# Mutating a minibinder against streptothricin hydrolase

The surface of streptothricin hydrolase covered by this 73-residue minibinder consisted mostly of loops, with a few helical residues. It mixed glycines, prolines and small polar side chains with some charged groups. All structures and binding effects described here were inferred by computation, not observed in experiments.

Target sequence: MKRGLIVIDVQNDYFKGGSMELVAMDKAASNCKRLLNAFRTEQAPLFYIQHISTQDHPTFFAPNTPGCRIHNSIQPQEREVVLIKHYPNSFRETDLNAHLQKAGVEEVVVCGAMSQMCVDSTTRAAFDLGYKCHVISDACATKDLEFDGQLVKASEVQAAFMAALRAPFAQISSTDQFLDNQ

Starting binder: NPEVERLKRRLARHIAEFMEYLKDALAAYEEIVKKTGSPNSPEAKALRKTILKNLKNAVRVFKQMLEEIRAAQ

A model of the two together, with the target as the first chain:
């Protein structure tokens, strides 16, 4: 089964000093780098997704700012595909599906941010399009959320969304589990 | 030095992009202040905070890129 890696929104605003810092984003990015290196070594397809906000007054991922640039630790190589999106779903109004089909991808391996937003949305869309999905949980990051005055800690957000994706949308693995089973 | 010239062109490009952001963001800020009659409305305060944060982040990144250029010389 041919696998393709999708690295979602690993961009400066999610890191320390950015406009939307996530919990433990450095660790998630380090695991994204490990996945990138593995796919590069096997010459397997990989795709970066870069979010740029089209809101009138964006609070993060604003166009033409350092915040919307891909983080230096996982810089794309010159030949590697980078797709710009404006919605959580990486397929919406992008060429991602065309790229996956041209590369013959049958299973998508998903990492990046945020676990409850673009990772979740993209995984469900890929499943609906007929791809097998594999989400690498410790290569994903999120933040604390709030609902009706109730705080939901980032660790609880992560656990809930990985649990929800695990049946039936995706296989869930750690980076080590995924790399050990290649 | 070809590497130094490449890094300098990258920095110049990033500065130009950020100046375009500032131009548009400051214009939007001025329109909000005009519309609300006050720089202290929630809208004006939120946008001002965002612009300042992006500026602080941009300065930090430009300093890092300058260090990269110095190290390559």
């Amino acid at each position: 089964m041919k696998r393709g890696l999708i690295v979602i929104d690993v961009q400066n605003d999610y890191f320390k000093g950015g406009s939307m810092e996530l919990v433990a984003m450095d660790k998630a990015a380090s695991n994204c780098k490990r996945l990138l290196n593995a796919f590069r070594t096997e010459q397997a397809p990989l795709f970066y997704i870069q979010h740029i906000s089209t809101q009138d007054h964006p609070t993060f991922f604003a166009p033409n700012t350092p915040g919307c640039r891909i983080h230096n630790s996982i810089q794309p190589q010159e030949r590697e595909v980078v797709l710009i999106k404006h919605y959580p779903n990486s397929f919406r109004e992008t060429d991602l599906n065309a790229h996956l089909q041209k590369a013959g991808v049958e299973e998508v391996v998903v990492c990046g941010a945020m676990s409850q937003m673009c990772v979740d949305s993209t995984t469900r869309a890929a499943f609906d399009l007929g791809y097998k999905c594999h989400v690498i949980s410790d290569a994903c990051a999120t933040k604390d959320l709030e609902f009706d005055g109730q705080l939901v800690k980032a660790s609880e957000v992560q656990a809930a969304f990985m649990a929800a994706l695990r049946a039936p949308f995706a296989q869930i693995s750690s980076t080590d589990q995924f790399l050990d089973n290649q | 030095n070809p590497e130094v010239e490449r890094l300098k062109r990258r920095l110049a490009r990033h500065i130009a992009e950020f100046m375009e952001y500032l131009k548009d963001a400051l214009a939007a800020y001025e329109e909000i202040v005009k519309k609300t009659g006050s720089p202290n409305s929630p809208e004006a305060k939120a946008l001002r905070k965002t612009i300042l944060k992006n500026l602080k982040n941009a300065v930090r990144v430009f300093k890092q890129m300058l260090e990269e250029i110095r190290a390559a010389q």

On binder helix 1, E17 formed a salt bridge with target R69, while H14, F18 and Y21 lay against the target stretch from A62 to R69. Helix 2 met target S19, H57, T59 and P66. Each variant was built on the best design so far and compared with it. Mutations always refer to the binder.

## E17R+A58H

E17R+A58H was predicted to be deleterious. Binder E17 had paired with target R69, and binder A58 had rested against target P66. The variant could not be placed reliably, perhaps because arginine brought like charges together or histidine crowded the proline.

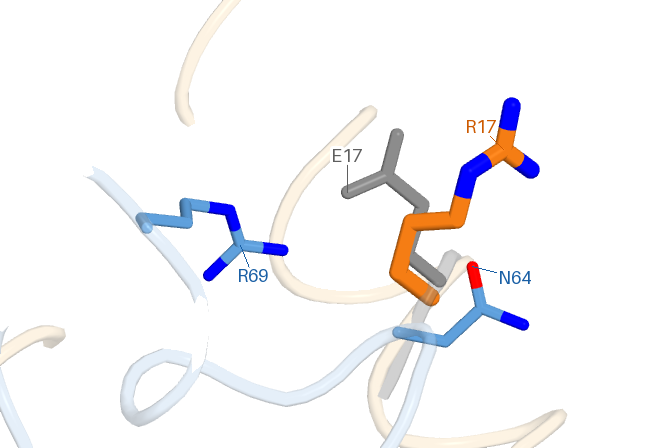
E17R overlaid on the earlier pose, with the old side chain gray, the new one orange and target N64 and R69 blue. Only one of the repeated predictions is pictured each time, with dashes for its possible hydrogen bonds; a bond that most other predictions lack is treated as absent in the text.

## E17L+A28I

Predicted affinity decreased with E17L+A28I, and no dependable binding mode emerged. Leucine cannot form a salt bridge with target R69, while isoleucine added bulk where binder A28 had grazed target H57. Either could have contributed.

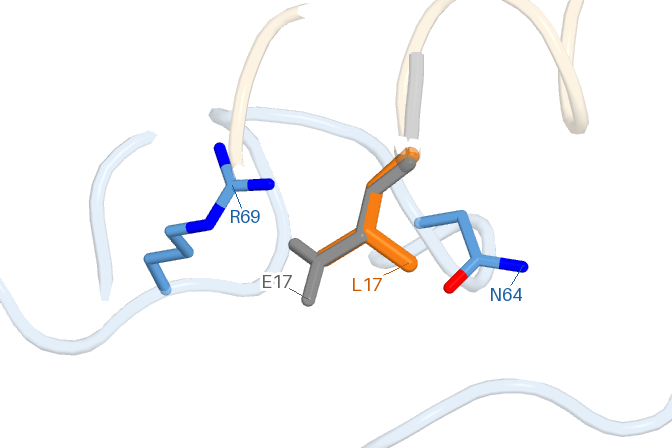
E17L overlaid on the earlier pose, beside target N64 and R69.

## K53N+N54Y

K53N+N54Y lowered predicted affinity. Binder K53 had leaned on target S19, and binder N54 had brushed target S19, A62 and T65. The new contacts were uncertain, but shortening the lysine may have cost packing, or tyrosine may have been too large.

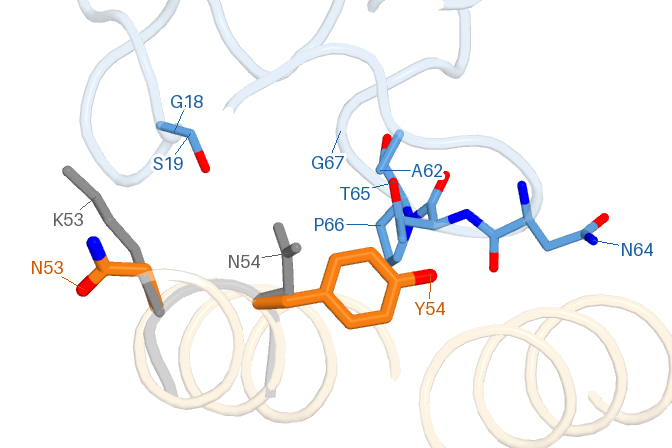
N54Y and K53N on the earlier pose, near target S19, A62 and T65.

## E17N+K53R

The pair E17N+K53R was computed to be deleterious, and its placement was unresolved. Arginine preserved the charge at binder position 53, but asparagine removed the charge facing target R69, suggesting that polarity alone might not suffice there.

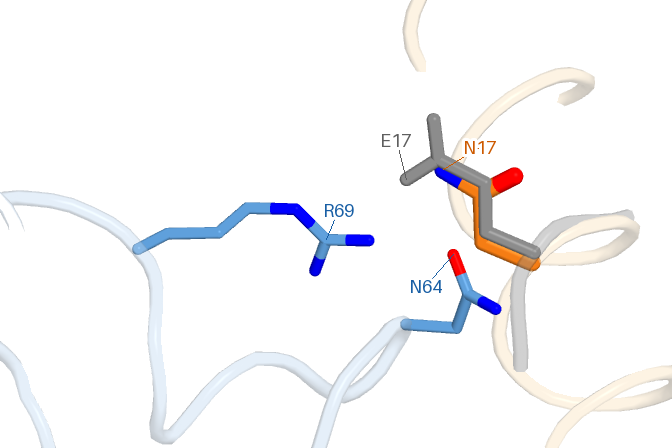
E17N superimposed on the earlier pose, with target N64 and R69.

## F18Y+R60Q

With F18Y+R60Q, predicted affinity fell. Binder F18 had packed against target T65, whereas binder R60 had only skimmed target K16 and G17. Burying tyrosine's hydroxyl without a partner can be costly, though no trustworthy complex was available to support that explanation.

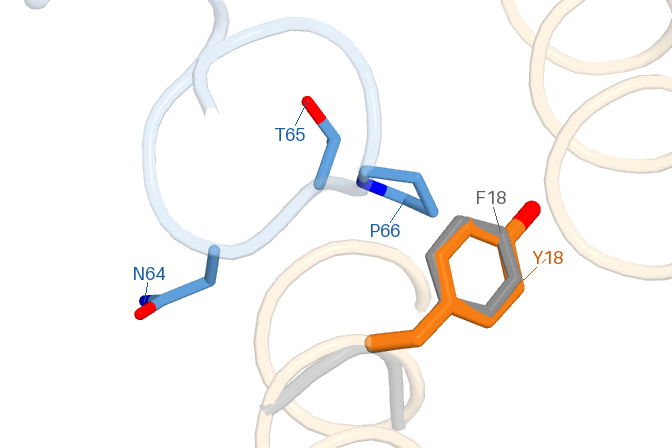
F18Y on the earlier pose, beside target N64, T65 and P66.

## E17K+R60Y

E17K+R60Y was predicted to be deleterious and left the binding geometry uncertain. Lysine reversed the charge opposite target R69, plausibly turning attraction into repulsion. The tyrosine's effect could not be separated from this.

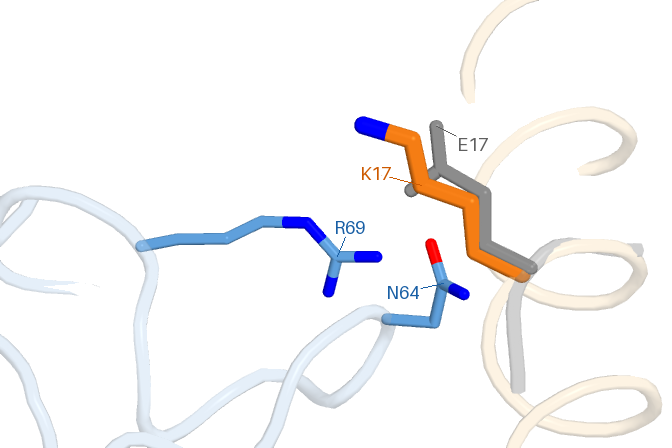
E17K laid over the earlier pose, with target N64 and R69.

## H14D+N57R

Modelled affinity decreased for H14D+N57R. Binder H14 had lain against target R69, and binder N57 had lightly touched target D13, G17, P66 and G67. Both new charges looked complementary to nearby target residues, yet no convincing complex resulted: proximity does not guarantee a salt bridge.

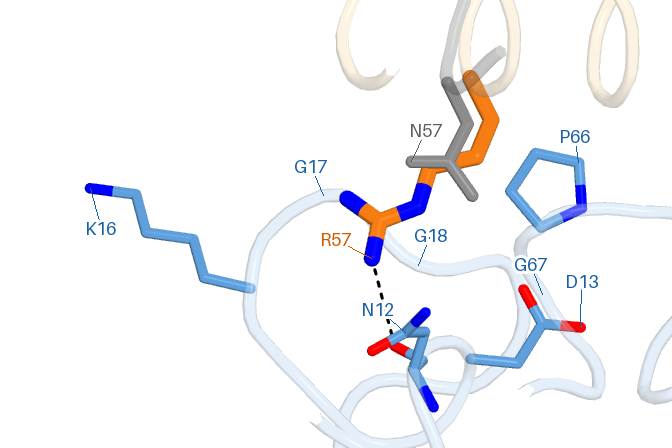
N57R among target residues including D13, G17, P66 and G67.

## E17H+N54Q

E17H+N54Q reduced predicted affinity, with no reliable orientation on the target. Histidine is mostly uncharged at neutral pH and probably replaced glutamate poorly beside target R69. The longer amide at binder position 54 may also have mattered.

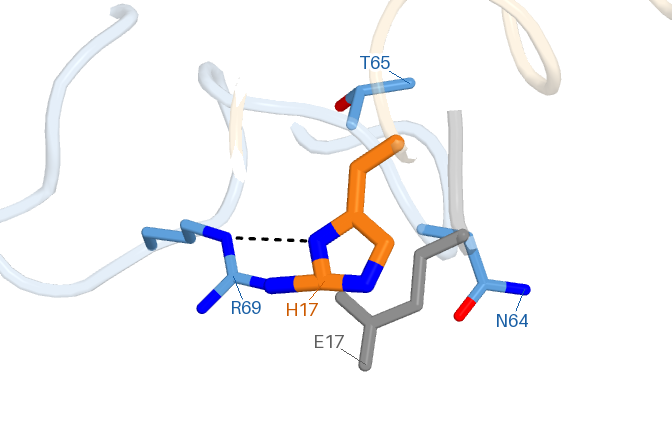
E17H beside target N64, T65 and R69.

## F18Y+I32M

F18Y+I32M was predicted to be deleterious. Binder I32 had packed against target H57, and where the more flexible methionine settled was unclear. A second setback involving F18Y cast suspicion on the hydroxyl without isolating it. The starting binder remained the best design so far.

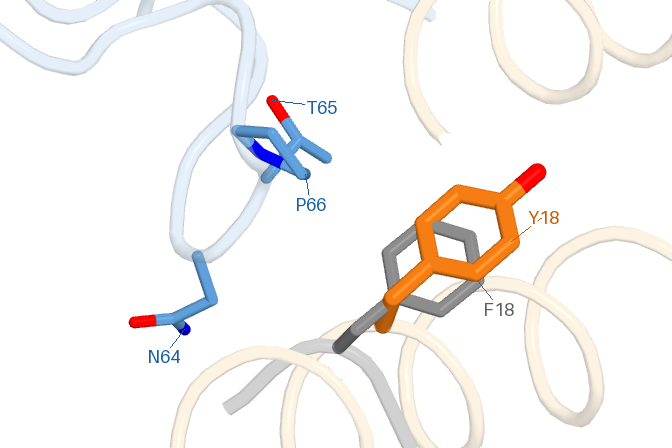
F18Y with target N64, T65 and P66.

## A46K+N57F

Predicted affinity increased greatly with A46K+N57F. Where binder N57 had made only glancing contacts, F57 packed against target N12, G18 and G67. Glycines leave their backbone accessible, so a flat aromatic ring plausibly suited this patch.

Binder K46 just reached target T59, whereas alanine had made no steady contact. Phenylalanine seemed the likelier contributor, and both mutations were carried forward.

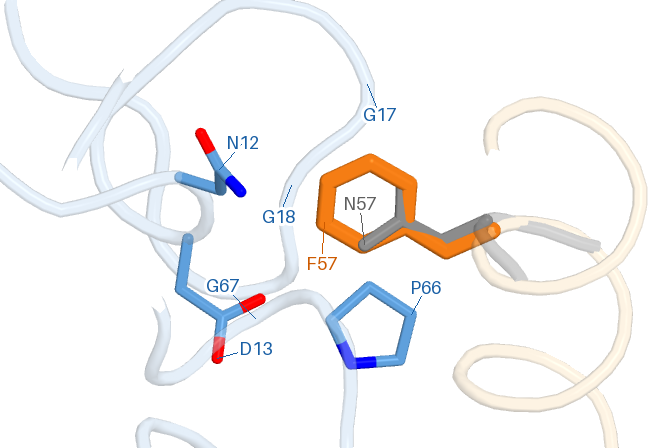
N57F among target residues including N12, G18 and G67.

## F18N+A58D

F18N+A58D was predicted to be strongly deleterious, and the binder had no well-defined placement. One mutation removed an aromatic ring near target T65, and the other put a charge beside target P66. Both probably suited this close packing poorly.

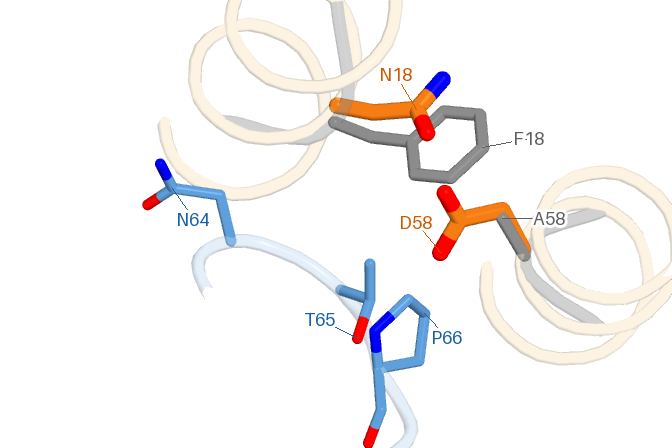
F18N and A58D on the earlier pose, with target N64, T65 and P66.

## E17L+F57H

Computed affinity dropped sharply with E17L+F57H. The binder gave up the charge that paired with target R69 and exchanged its phenyl ring for a smaller, more polar one. Either change might explain why no credible arrangement was found.

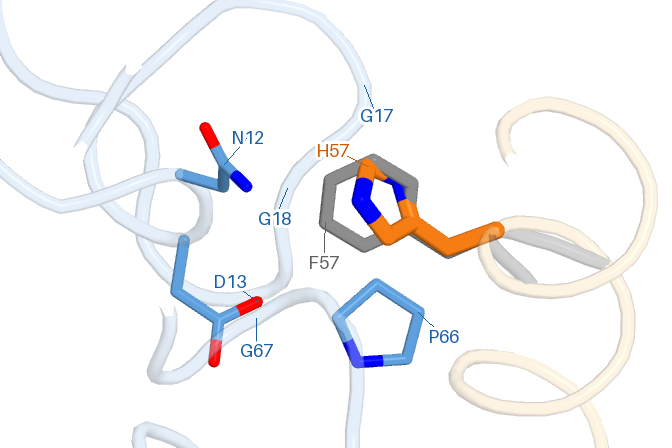
F57H overlaid on the earlier pose, near target N12, G18 and G67.

## K46N+F57N

K46N+F57N caused a large decrease in predicted affinity. Binder N46 lost touch with target T59, and binder N57 returned to faint contacts with target D13, G17, P66 and G67. Binder N54 also replaced F18 against target T65. Losing the ring at position 57 seemed the likeliest cause.

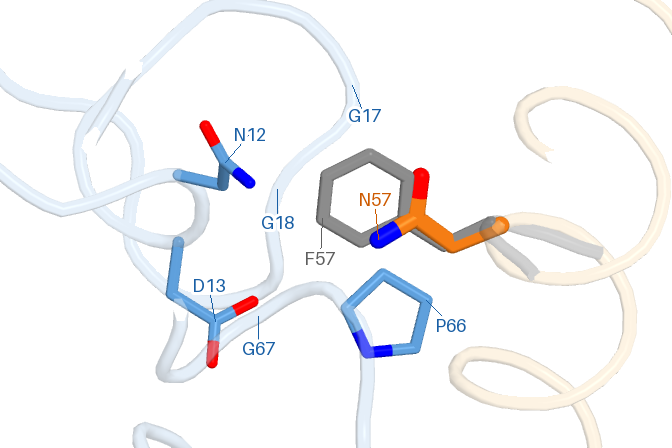
F57N near target D13, G17, P66 and G67.

## E17I+I32V

E17I+I32V was computed to be strongly deleterious and gave no dependable structure of the complex. Binder I32 only grazed target H57 in the best design so far, so removing the salt bridge to target R69 was the more plausible explanation.

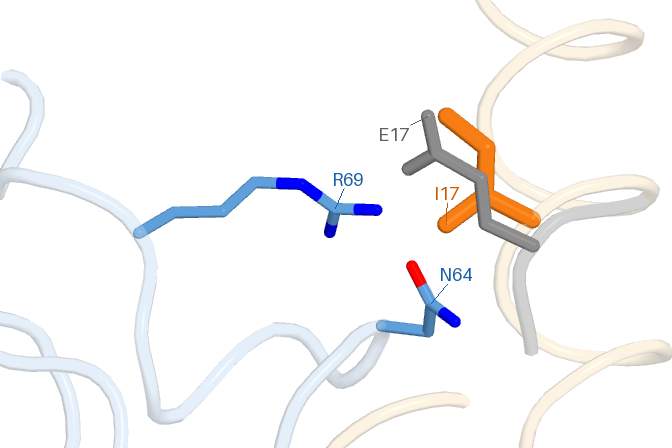
E17I next to target N64 and R69.

## E20N+A28N

Predicted affinity decreased with E20N+A28N. Binder position 20 kept its light touch on target N64. Binder N28 packed more fully against target H57 than alanine had and hydrogen-bonded to the backbone of target D56, while binder N54 gained packing against target T65. These added contacts did not explain the decline.

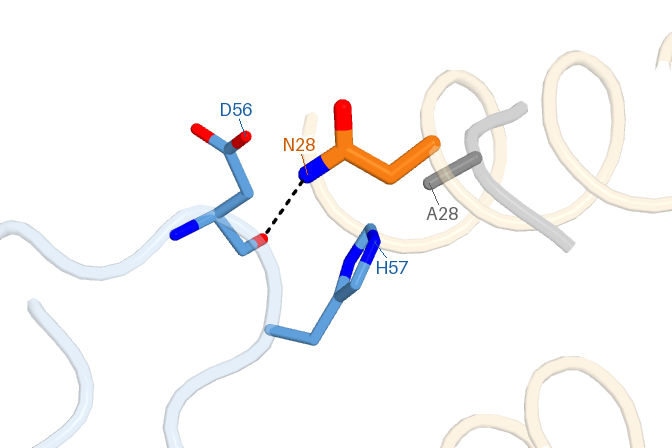
A28N beside target D56 and H57.

## T50V+F57N

T50V+F57N was predicted to be highly deleterious. Valine firmed up a marginal contact with target T59, but binder N57 merely skimmed target D13, G17 and G18. Because binder K46 was retained, the result again pointed to the missing phenylalanine.

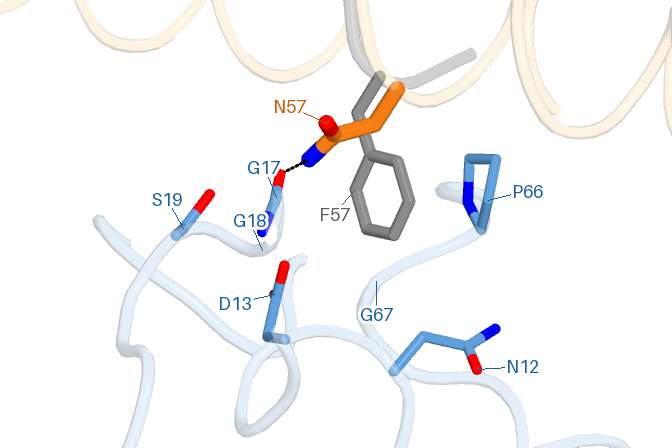
F57N with target residues including D13, G17 and G18.

## E30A+M65E

E30A+M65E was predicted to be strongly beneficial. Neither binder position touched the target steadily before or after, so contacts did not explain the gain. Alanine's helix preference or a redistribution of charge might have helped. Both mutations were carried forward.

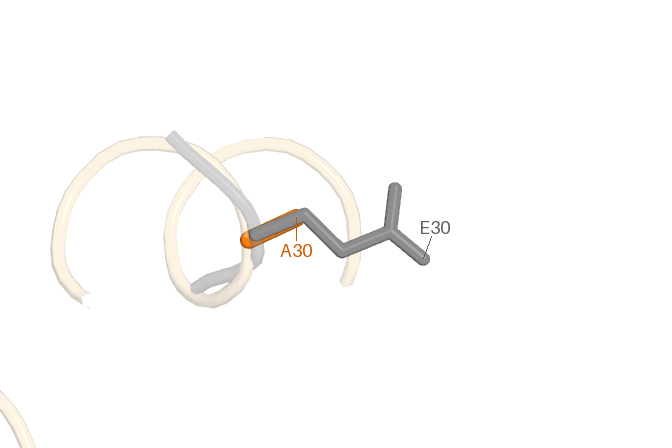
E30A, with no target residue close enough to be drawn.

## K46N+K53R

K46N+K53R was predicted to be roughly neutral and was not kept. Binder N46 lost lysine's light contact with target T59. Binder R53 still packed against target S19 and added hydrogen bonds to it and to the backbone of target T59. The effects may have cancelled, or both may have been small.

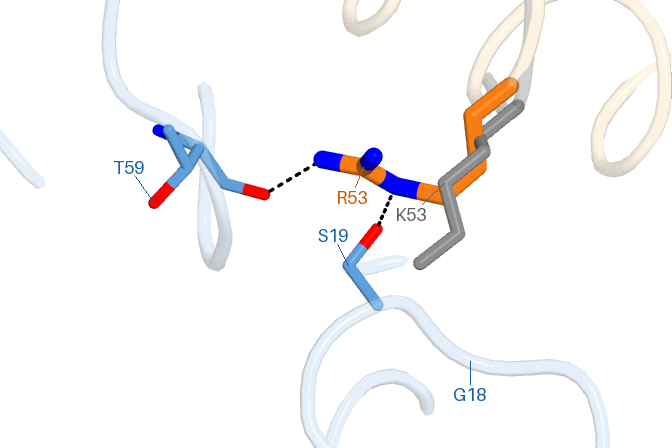
K53R near target G18, S19 and T59.

## The resulting design: E30A+A46K+N57F+M65E

The best design overall had much higher predicted affinity than the start, and its interface was modelled with confidence.

Final binder: NPEVERLKRRLARHIAEFMEYLKDALAAYAEIVKKTGSPNSPEAKKLRKTILKNLKFAVRVFKQELEEIRAAQ

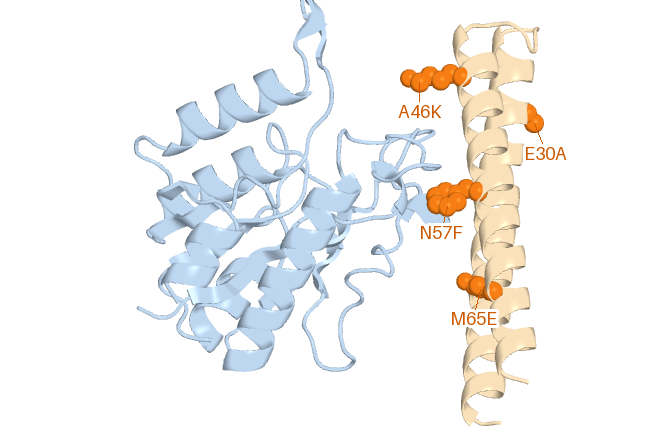
The whole final complex, with the target pale blue, the binder pale orange and side chains differing from the start as orange spheres.

## What the predictions favored

On helix 2, the predictions favored phenylalanine at binder position 57, lying against target N12, G18, P66 and G67. On helix 1, they favored binder E17 paired with target R69, which also hydrogen-bonded to binder H14. Every variant that replaced E17 or F57 lost predicted affinity, although mutations always came in pairs, so individual roles remained inferences.

Around these positions, binder F18, the small A58 and V61 gave target P66 nonpolar neighbors, and the ring of binder Y21 covered target A62, N64 and T65. The aliphatic binder residues I32 and L47 met target H57, while the polar K53 and N54 reached target S19 and T65, respectively. Away from the interface, A30 and E65 were favored together in the binder.

The predictions argued against removing or reversing the charge at binder position 17, making positions 18 or 57 more polar, and adding bulk or charge at position 58. Extra hydrogen bonds alone were no reliable sign of higher predicted affinity.